Designing a minibinder against an actinomycete polyketide cyclase / dehydrase

The surface covered by the binder had two parts: the exposed side of a β-sheet, and a neighbouring helix that was largely hydrophobic along one stretch and rich in arginine along the next. It belonged to an Actinomycetes protein annotated as "polyketide cyclase / dehydrase and lipid transport". The binder was a 65-residue minibinder with three helices. All structures and effects on binding described here came from a prediction model, and none was measured.

Target sequence: MSELVASVEVAAPVGTTWLALTDWERQREWIPATTVRVASGNGRSVGSRLEAFTGVGGIGVTDTMEIVNWEPPVRCTVRHLGLLVRGTGTFHVQTKGPQRSVFVWAEEFTPPFGPVGKVGWMLARPAFTLALRRSLRAFARFAENYTVG

Starting binder: REYSEEELEEFFRKYGAEGEEEDKEEIKATLAFLFSLLKKYGEGNPLLAAIVKALIKFNLYVFFQ

Structure prediction before any mutation:
Amino acid sequence: MSELVASVEVAAPVGTTWLALTDWERQREWIPATTVRVASGNGRSVGSRLEAFTGVGGIGVTDTMEIVNWEPPVRCTVRHLGLLVRGTGTFHVQTKGPQRSVFVWAEEFTPPFGPVGKVGWMLARPAFTLALRRSLRAFARFAENYTVG
Amino acid sequence: REYSEEELEEFFRKYGAEGEEEDKEEIKATLAFLFSLLKKYGEGNPLLAAIVKALIKFNLYVFFQ
């Protein structure tokens, strides 16, 4: 089982950070080349399905995820149902004070293609980790400017 | 899966913003290895060369962002 984890401190209350995180269709504003939509359900309950497409010019990969845990404003867990990524993603928001929170994104998965995929992952993991850290820094800015209606 | 409070605190400490330089060093080592693979085995195996080139491209793209 392979693991990818990153975290970031957010200068916003836990509730705001949670709303920014779970505004799925705006994830494109903090993850490059990625669009997310609610494929079925309401996107805010166990059993809802999300579809993420990462790519350029219509060339890319699609990942379908099902929400398997929904505990606002602190935790959401998704299960990856796609062909290339099998495992779970967990999103945690934790308070650090009235105007501060921490967001942790943890992925646990099995690389595709057995041993070949595992080697490929090892050769890509540091780059994926850095990209995720940078995306989480962008998330912090997005959440800090998030307008709560 | 569900993570404990202790695990979340460890993740924040270990995987926060301060790890970027360590990741960059690992990317450099990975790139050195990938260029070595391409040079040694790339001409004899077009599929391997394509895969290694894709990995090099990805690592470089992230490193220079």

In the starting model, the binder's N-terminal loop and first helix lay on the sheet, near the target's Val5 to Glu9, His92 and Val102. Its second and third helices covered the target helix from Leu123 to Arg134. Each step changed the parent sequence, meaning the best design so far, and was compared with it. Every changed residue belongs to the binder.

1. Glu2 to Asp, Tyr15 to Trp, Phe58 to Ile and Gln65 to Met together gave a poorer predicted binder, and the parent sequence stayed. The shorter Asp2 lost the salt bridge to the target's Arg75. At the end of the first helix, Trp15 still lay against the target's Val5 and Ala6 and reached Thr129, but lacked the tyrosine's hydrogen bonds to Ser7 and Arg133. In the third helix, Ile58 met only Phe128 of the target, whereas the ring had also covered Ala124 and Ala127. Met65 gained contact with the target's Pro32 and Ala131. The losses probably outweighed the gains, though no single change could be blamed.

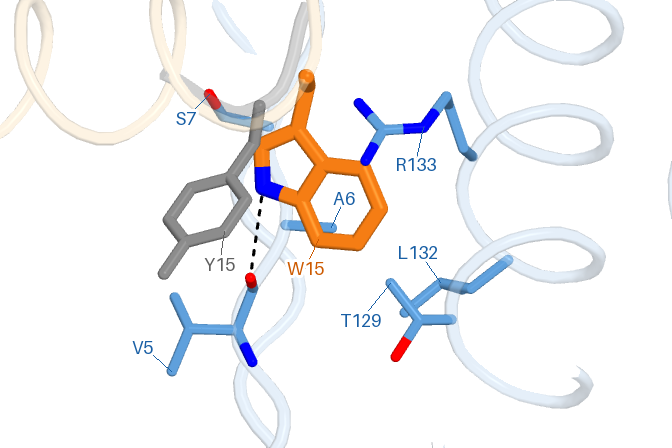
Tyr15 to Trp near the target's Val5, Ala6, Ser7 and Arg133, with the old binder laid onto the new pose, the old side chain gray, the new one orange and target residues blue. Here and below, any dashes link polar atoms that lie close in one sampled model; only those that persist from model to model count as bonds in the text.

2. With Ile27 to Ala, the modelled interaction got weaker, so isoleucine was kept. From the second helix it had rested on the target's Pro126, Ala127 and Leu130, while alanine only grazed Pro126 and Leu130. The binder's Glu20 and Asp23 also lost their hold on Leu130. A methyl group was presumably too small to cover this hydrophobic patch.

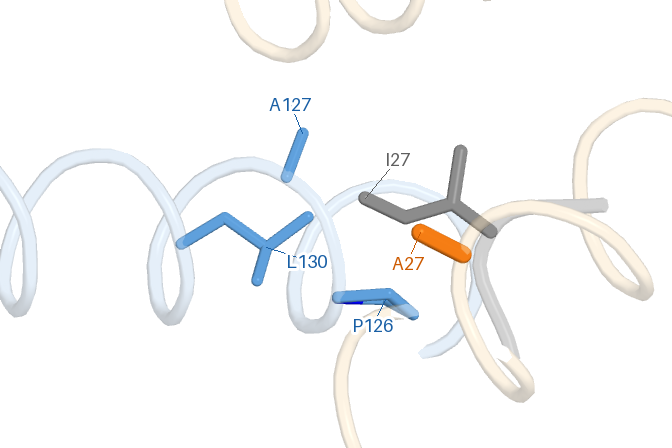
Ile27 to Ala beside the target's Pro126, Ala127 and Leu130.

3. Phe12 to Leu and Ala17 to Pro had a positive predicted effect, and both entered the parent sequence. In the first helix, Phe12 had touched the target's Glu9 and Val102; leucine kept these and added Ser7 and Val8. The binder's Leu8 gained contact with the target's Gln94, and the binder's Glu9 paired with the target's Lys96. A smaller side chain may have let the helix settle against the sheet. Pro17, like the alanine, made only glancing contact, but proline suits the start of a helix and may have steadied the second one. Neither change was tested alone.

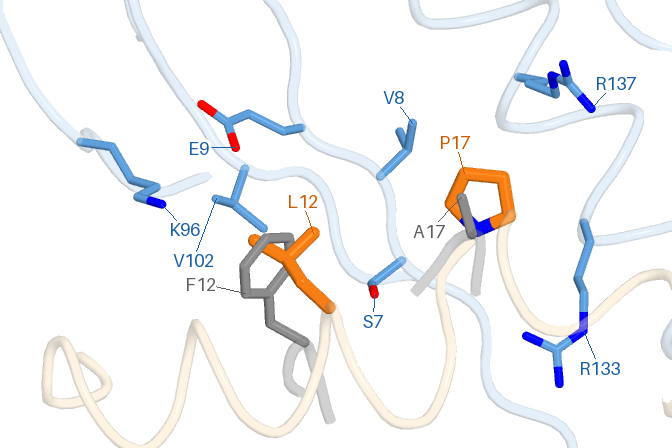
Phe12 to Leu and Ala17 to Pro, with the target's Ser7, Val8, Glu9, Val102 and Arg137.

4. The changes were Arg1 to Val, Lys24 to Glu, Glu26 to Lys and Lys39 to Glu. The variant was superior by the score and became the parent sequence. Lys24, in the second helix, had placed a positive charge close to the target's Arg134. Glu24 formed a salt bridge there, taking over from the binder's Glu20, and also lay against the target's Leu130. Turning repulsion into attraction was the likeliest source of the gain, although it was not isolated. Val1 traded a backbone hydrogen bond to the target's Arg75 for contact with Gln94. Position 26 touched the target's Pro126 with either charge, and position 39 had no lasting contact with the target.

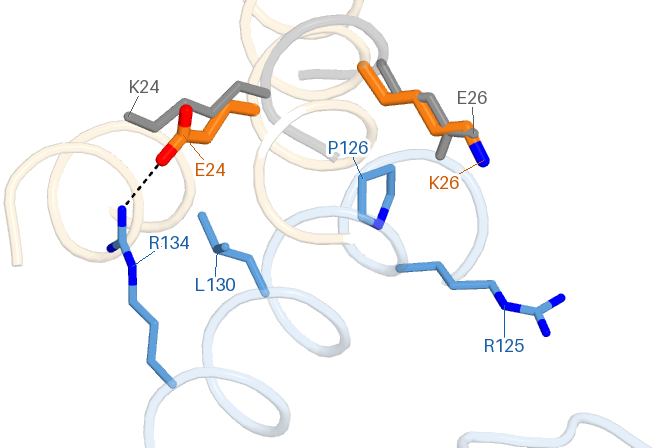
Lys24 to Glu and Glu26 to Lys, with the target's Arg125, Pro126, Leu130 and Arg134.

5. Ile27 to Phe with Phe58 to Trp made a far poorer predicted binder, and both were dropped. The model could not place this variant reliably, so there were no new contacts to read. Both original residues had met the target's Ala127, and enlarging them together may have crowded the fit against that helix.

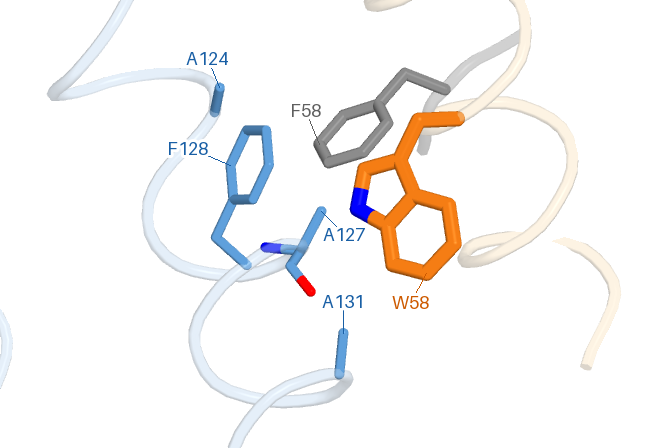
Phe58 to Trp, with the target's Ala124, Ala127, Phe128 and Ala131.

6. After Leu34 to Trp, the modelled interaction was much weaker, and leucine stayed. Leu34, in the second helix, had only brushed the target's Leu123, and the variant had no dependable binding position. So marginal a contact did not explain the result. The bulky indole might have obstructed the target helix or disturbed the binder's own core.

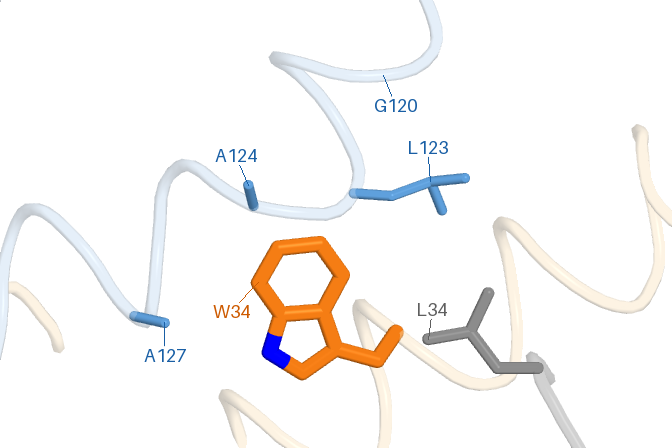
Leu34 to Trp, with the variant laid onto the earlier design's pose near the target's Gly120, Leu123, Ala124 and Ala127.

7. Tyr3 to Thr, Gly19 to Asn, Ile27 to Met and Gln65 to Trp had a strongly negative predicted effect, and none was kept. The model was again unsure where the binder sat. In the parent sequence, Tyr3 had lain on the target's His92, Gly19 had skimmed Arg133, Ile27 had covered the patch around Ala127, and Gln65 had touched Pro32. Losing the tyrosine ring or the branched shape of isoleucine could have mattered, but the causes could not be separated.

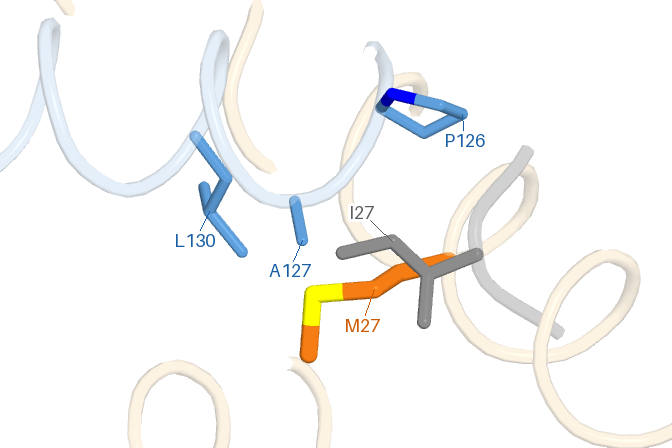
Ile27 to Met, with the target's Pro126, Ala127 and Leu130.

8. Leu8 to Arg and Glu24 to Tyr were combined. The design was far inferior by the score and was set aside. Leu8 had sat against the target's Gln94 and Val102, whereas arginine left Val102 and only grazed Gln94 and Thr95. The binder's Tyr3 also lost its contacts with the target's His92 and Gln94. Tyr24 still touched the target's Leu130, but offered Arg134 a neutral hydrogen bond in place of a salt bridge. The variant thus seemed to give up both hydrophobic packing on the sheet and charge pairing on the helix.

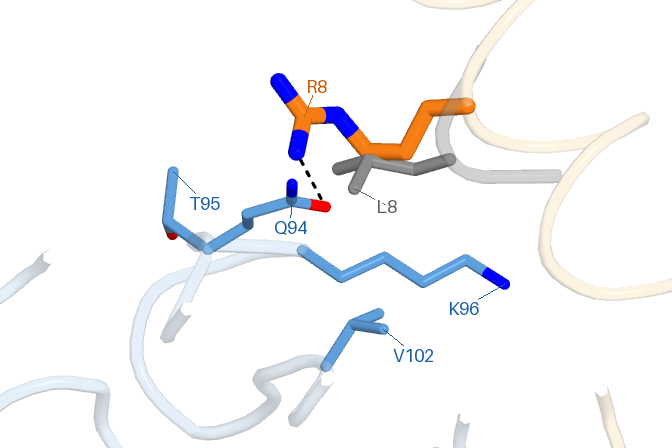
Leu8 to Arg beside the target's Gln94, Thr95, Lys96 and Val102.

9. Lys14 to Gln and Tyr15 to Lys weakened the modelled interaction greatly, leaving the parent sequence in place. Gln14 preserved the backbone hydrogen bond to the target's Arg133. Lys15, however, lost the ring's contact with the target's Val5 and Ala6, along with the backbone hydrogen bonds to Ser7 and Arg133. The binder's Leu12 neighbour Phe11, and Gly16, lost backbone hydrogen bonds too. This pointed to position 15, where tyrosine probably held the main chain in register with the target strand, something tryptophan had not done in step 1 either.

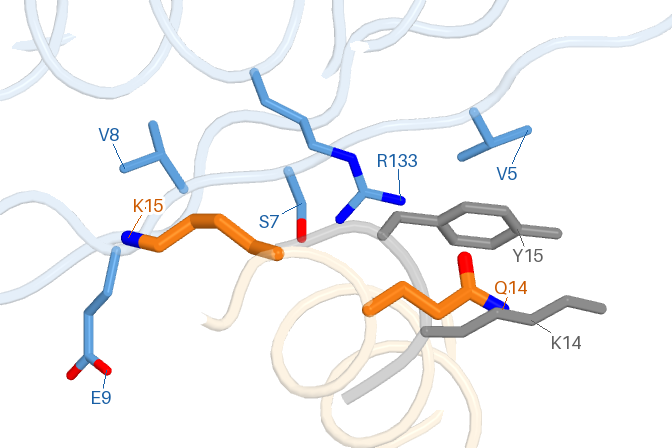
Tyr15 to Lys and Lys14 to Gln, with the old binder laid onto the new pose near the target's Val5, Ser7 and Arg133.

10. Leu12 to Tyr, Asp23 to Leu, Glu24 to Leu and Thr30 to Val produced a much poorer predicted binder, which was discarded. Tyr12 left the sheet site that leucine had filled and merely brushed the target's Arg133. The new leucines both touched the target's Leu130, but the salt bridges to Arg133 and Arg134 were gone. Val30 met the target's Leu123 as threonine had. Hydrophobic contact apparently could not make up for the lost charge pairs and the loosened first helix.

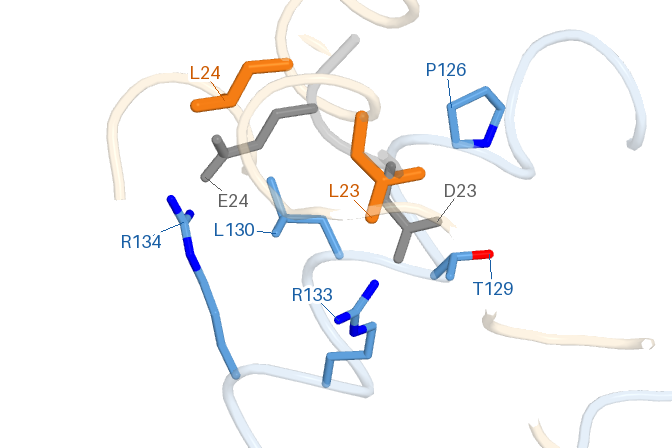
Asp23 to Leu and Glu24 to Leu, with the target's Pro126, Thr129, Leu130, Arg133 and Arg134.

11. For Phe11 to Tyr, Lys14 to Arg, Asp23 to Leu and Phe58 to Met, the predicted effect was strongly negative, and nothing was carried forward. Tyr11 moved to the target's Glu3 and Val5, giving up Val104 and the backbone hydrogen bond to Ser7. Arg14 had no consistent contact. Leu23 again added contact with the target's Pro126 at the cost of the Arg133 salt bridge. Met58 kept only the target's Ala124, suggesting, as isoleucine had, that a flat phenyl ring covered this site better.

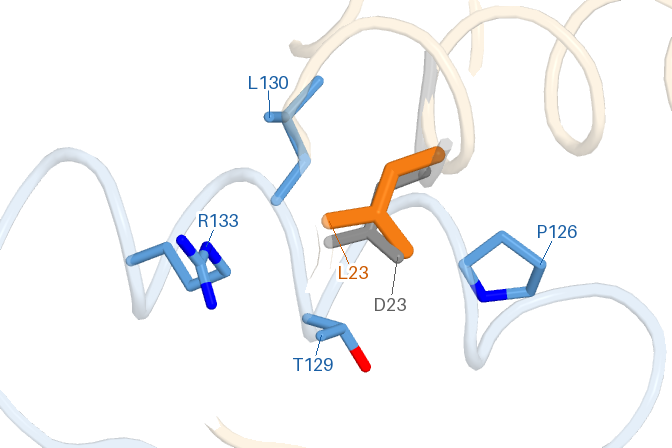
Asp23 to Leu beside the target's Pro126, Thr129, Leu130 and Arg133.

12. Gly16 to Tyr was far inferior by the score, so glycine remained. In the loop between the first two helices, its backbone had hydrogen-bonded to the target's Arg133. Tyrosine lay against the target's Ala6 and Arg133, but that bond disappeared, as did the one from the binder's Phe11 to the target's Ser7. Glycine can adopt backbone angles that strain other residues, and this turn probably needed that freedom or simply had no room for a ring.

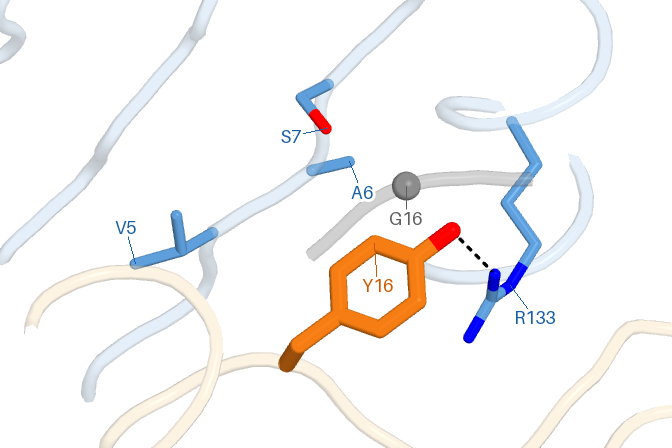
Gly16 to Tyr, with the old binder laid onto the new pose near the target's Val5, Ala6, Ser7 and Arg133.

13. Phe11 to Leu gave a better predicted binder and was adopted into the parent sequence. Leucine kept the backbone hydrogen bond to the target's Ser7 but lost the ring's contact with Val104, so its own contacts did not explain the gain. Elsewhere, the binder's Gly16 gained a backbone hydrogen bond to the target's Ser7 and Val1 gained one to Arg75, while Phe63 lost one to Arg134. Less bulk may have let the first helix and its following loop sit more snugly along the strand.

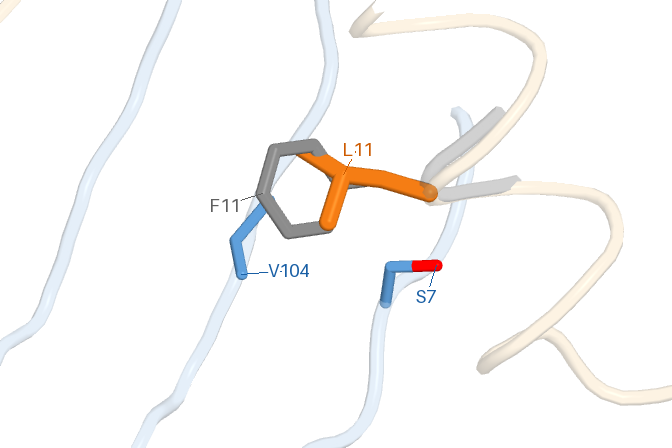
Phe11 to Leu, with the target's Ser7 and Val104.

14. The change Asp23 to Ser made the modelled interaction weaker, and aspartate was retained. It had touched the target's Thr129, Leu130 and Arg133 and formed a salt bridge with that arginine. Serine reached only Leu130, and contacts along the binder's first helix were rearranged as well. This single change supported the inference from steps 10 and 11 that a negative charge was useful here.

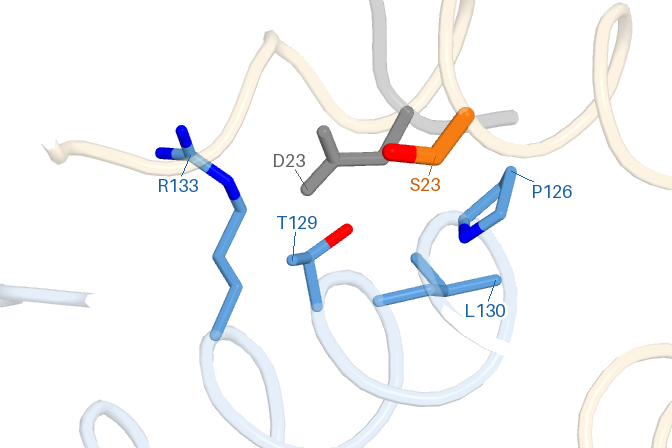
Asp23 to Ser beside the target's Pro126, Thr129, Leu130 and Arg133.

15. Lys14 to Arg left the score essentially unchanged, and the parent sequence kept lysine. Both residues bonded to the target's Arg133 through the backbone, which plausibly explained why exchanging one long positive side chain for another mattered little. It also suggested that this change alone had not caused the decline in step 11.

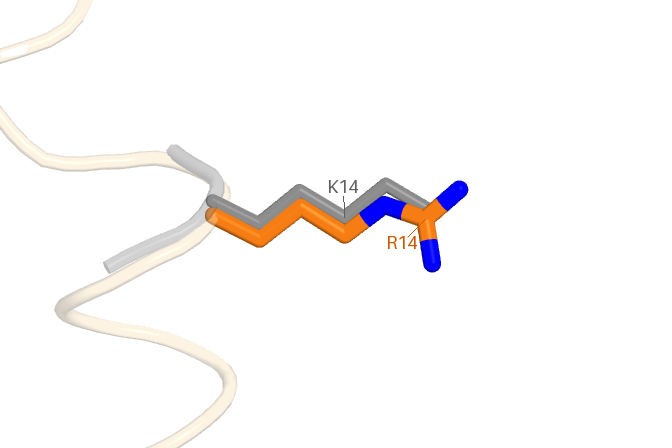
Lys14 to Arg, with no target residue close enough to be drawn.

16. With Tyr3 to Trp, Pro17 to Asn, Glu20 to Tyr and Asn59 to Asp, the modelled interaction became far weaker, and the variant was not kept. The binder shifted on the target, with Trp3 leaving His92 and Gln94 for Arg75, Ala106 and Glu108. Asn17 lost proline's contact with the target's Arg137. Tyr20 spread over the target's Leu130 and nearby arginines and made hydrogen bonds, but gave up the salt bridge to Arg137. Asp59 lost the hydrogen bond to the backbone of the target's Leu123, probably because a carboxylate cannot donate one as an amide can. Broader contact at one position had not ensured a better prediction.

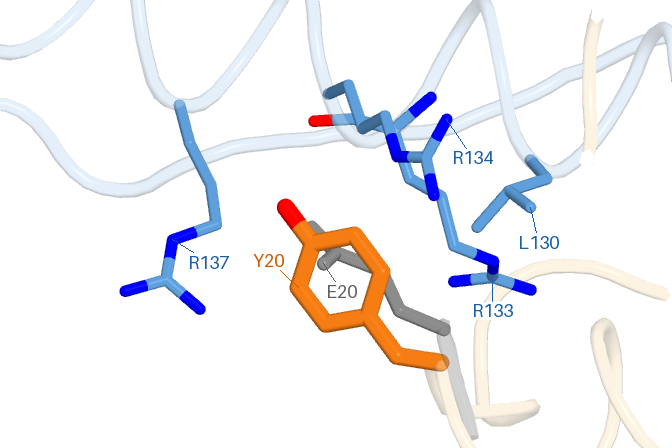
Glu20 to Tyr beside the target's Leu130, Arg133, Arg134 and Arg137.

The best design overall came from step 13. It was a far better predicted binder than the start, with a confidently modelled interface, and carried Arg1 to Val, Phe11 to Leu, Phe12 to Leu, Ala17 to Pro, Lys24 to Glu, Glu26 to Lys and Lys39 to Glu.

Final binder: VEYSEEELEELLRKYGPEGEEEDEEKIKATLAFLFSLLEKYGEGNPLLAAIVKALIKFNLYVFFQ

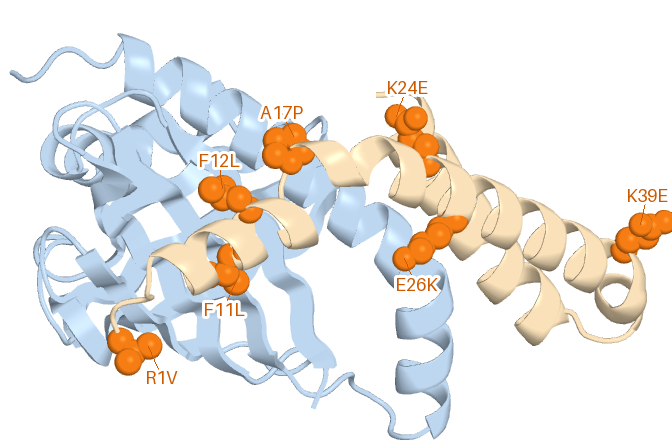
The whole final complex, with the target pale blue, the binder pale orange and the side chains that differ from the start as orange spheres.

On the target's sheet, the predictions favored medium-sized hydrophobic side chains, with leucine at binder positions 8, 11 and 12. They also favored Tyr15 and Gly16, which made backbone hydrogen bonds to the target's Ser7 and Arg133. On the hydrophobic stretch of the target helix, they favored the binder's Ile27 and Phe58 around Ala127, with Asn59 bonding to the backbone of Leu123. The arginine-rich stretch was best met by acids: the binder's Asp23, Glu24 and Glu20 paired with the target's Arg133, Arg134 and Arg137, respectively.

The predictions argued against removing those acids, placing a positive charge at binder positions 8, 15 or 24, shrinking Ile27, or putting large rings at positions 11, 12, 16 or 34. The evidence was firmest for positions 11, 16, 23, 27 and 34, where a change tested alone altered the outcome; the other preferences were inferred from combined changes.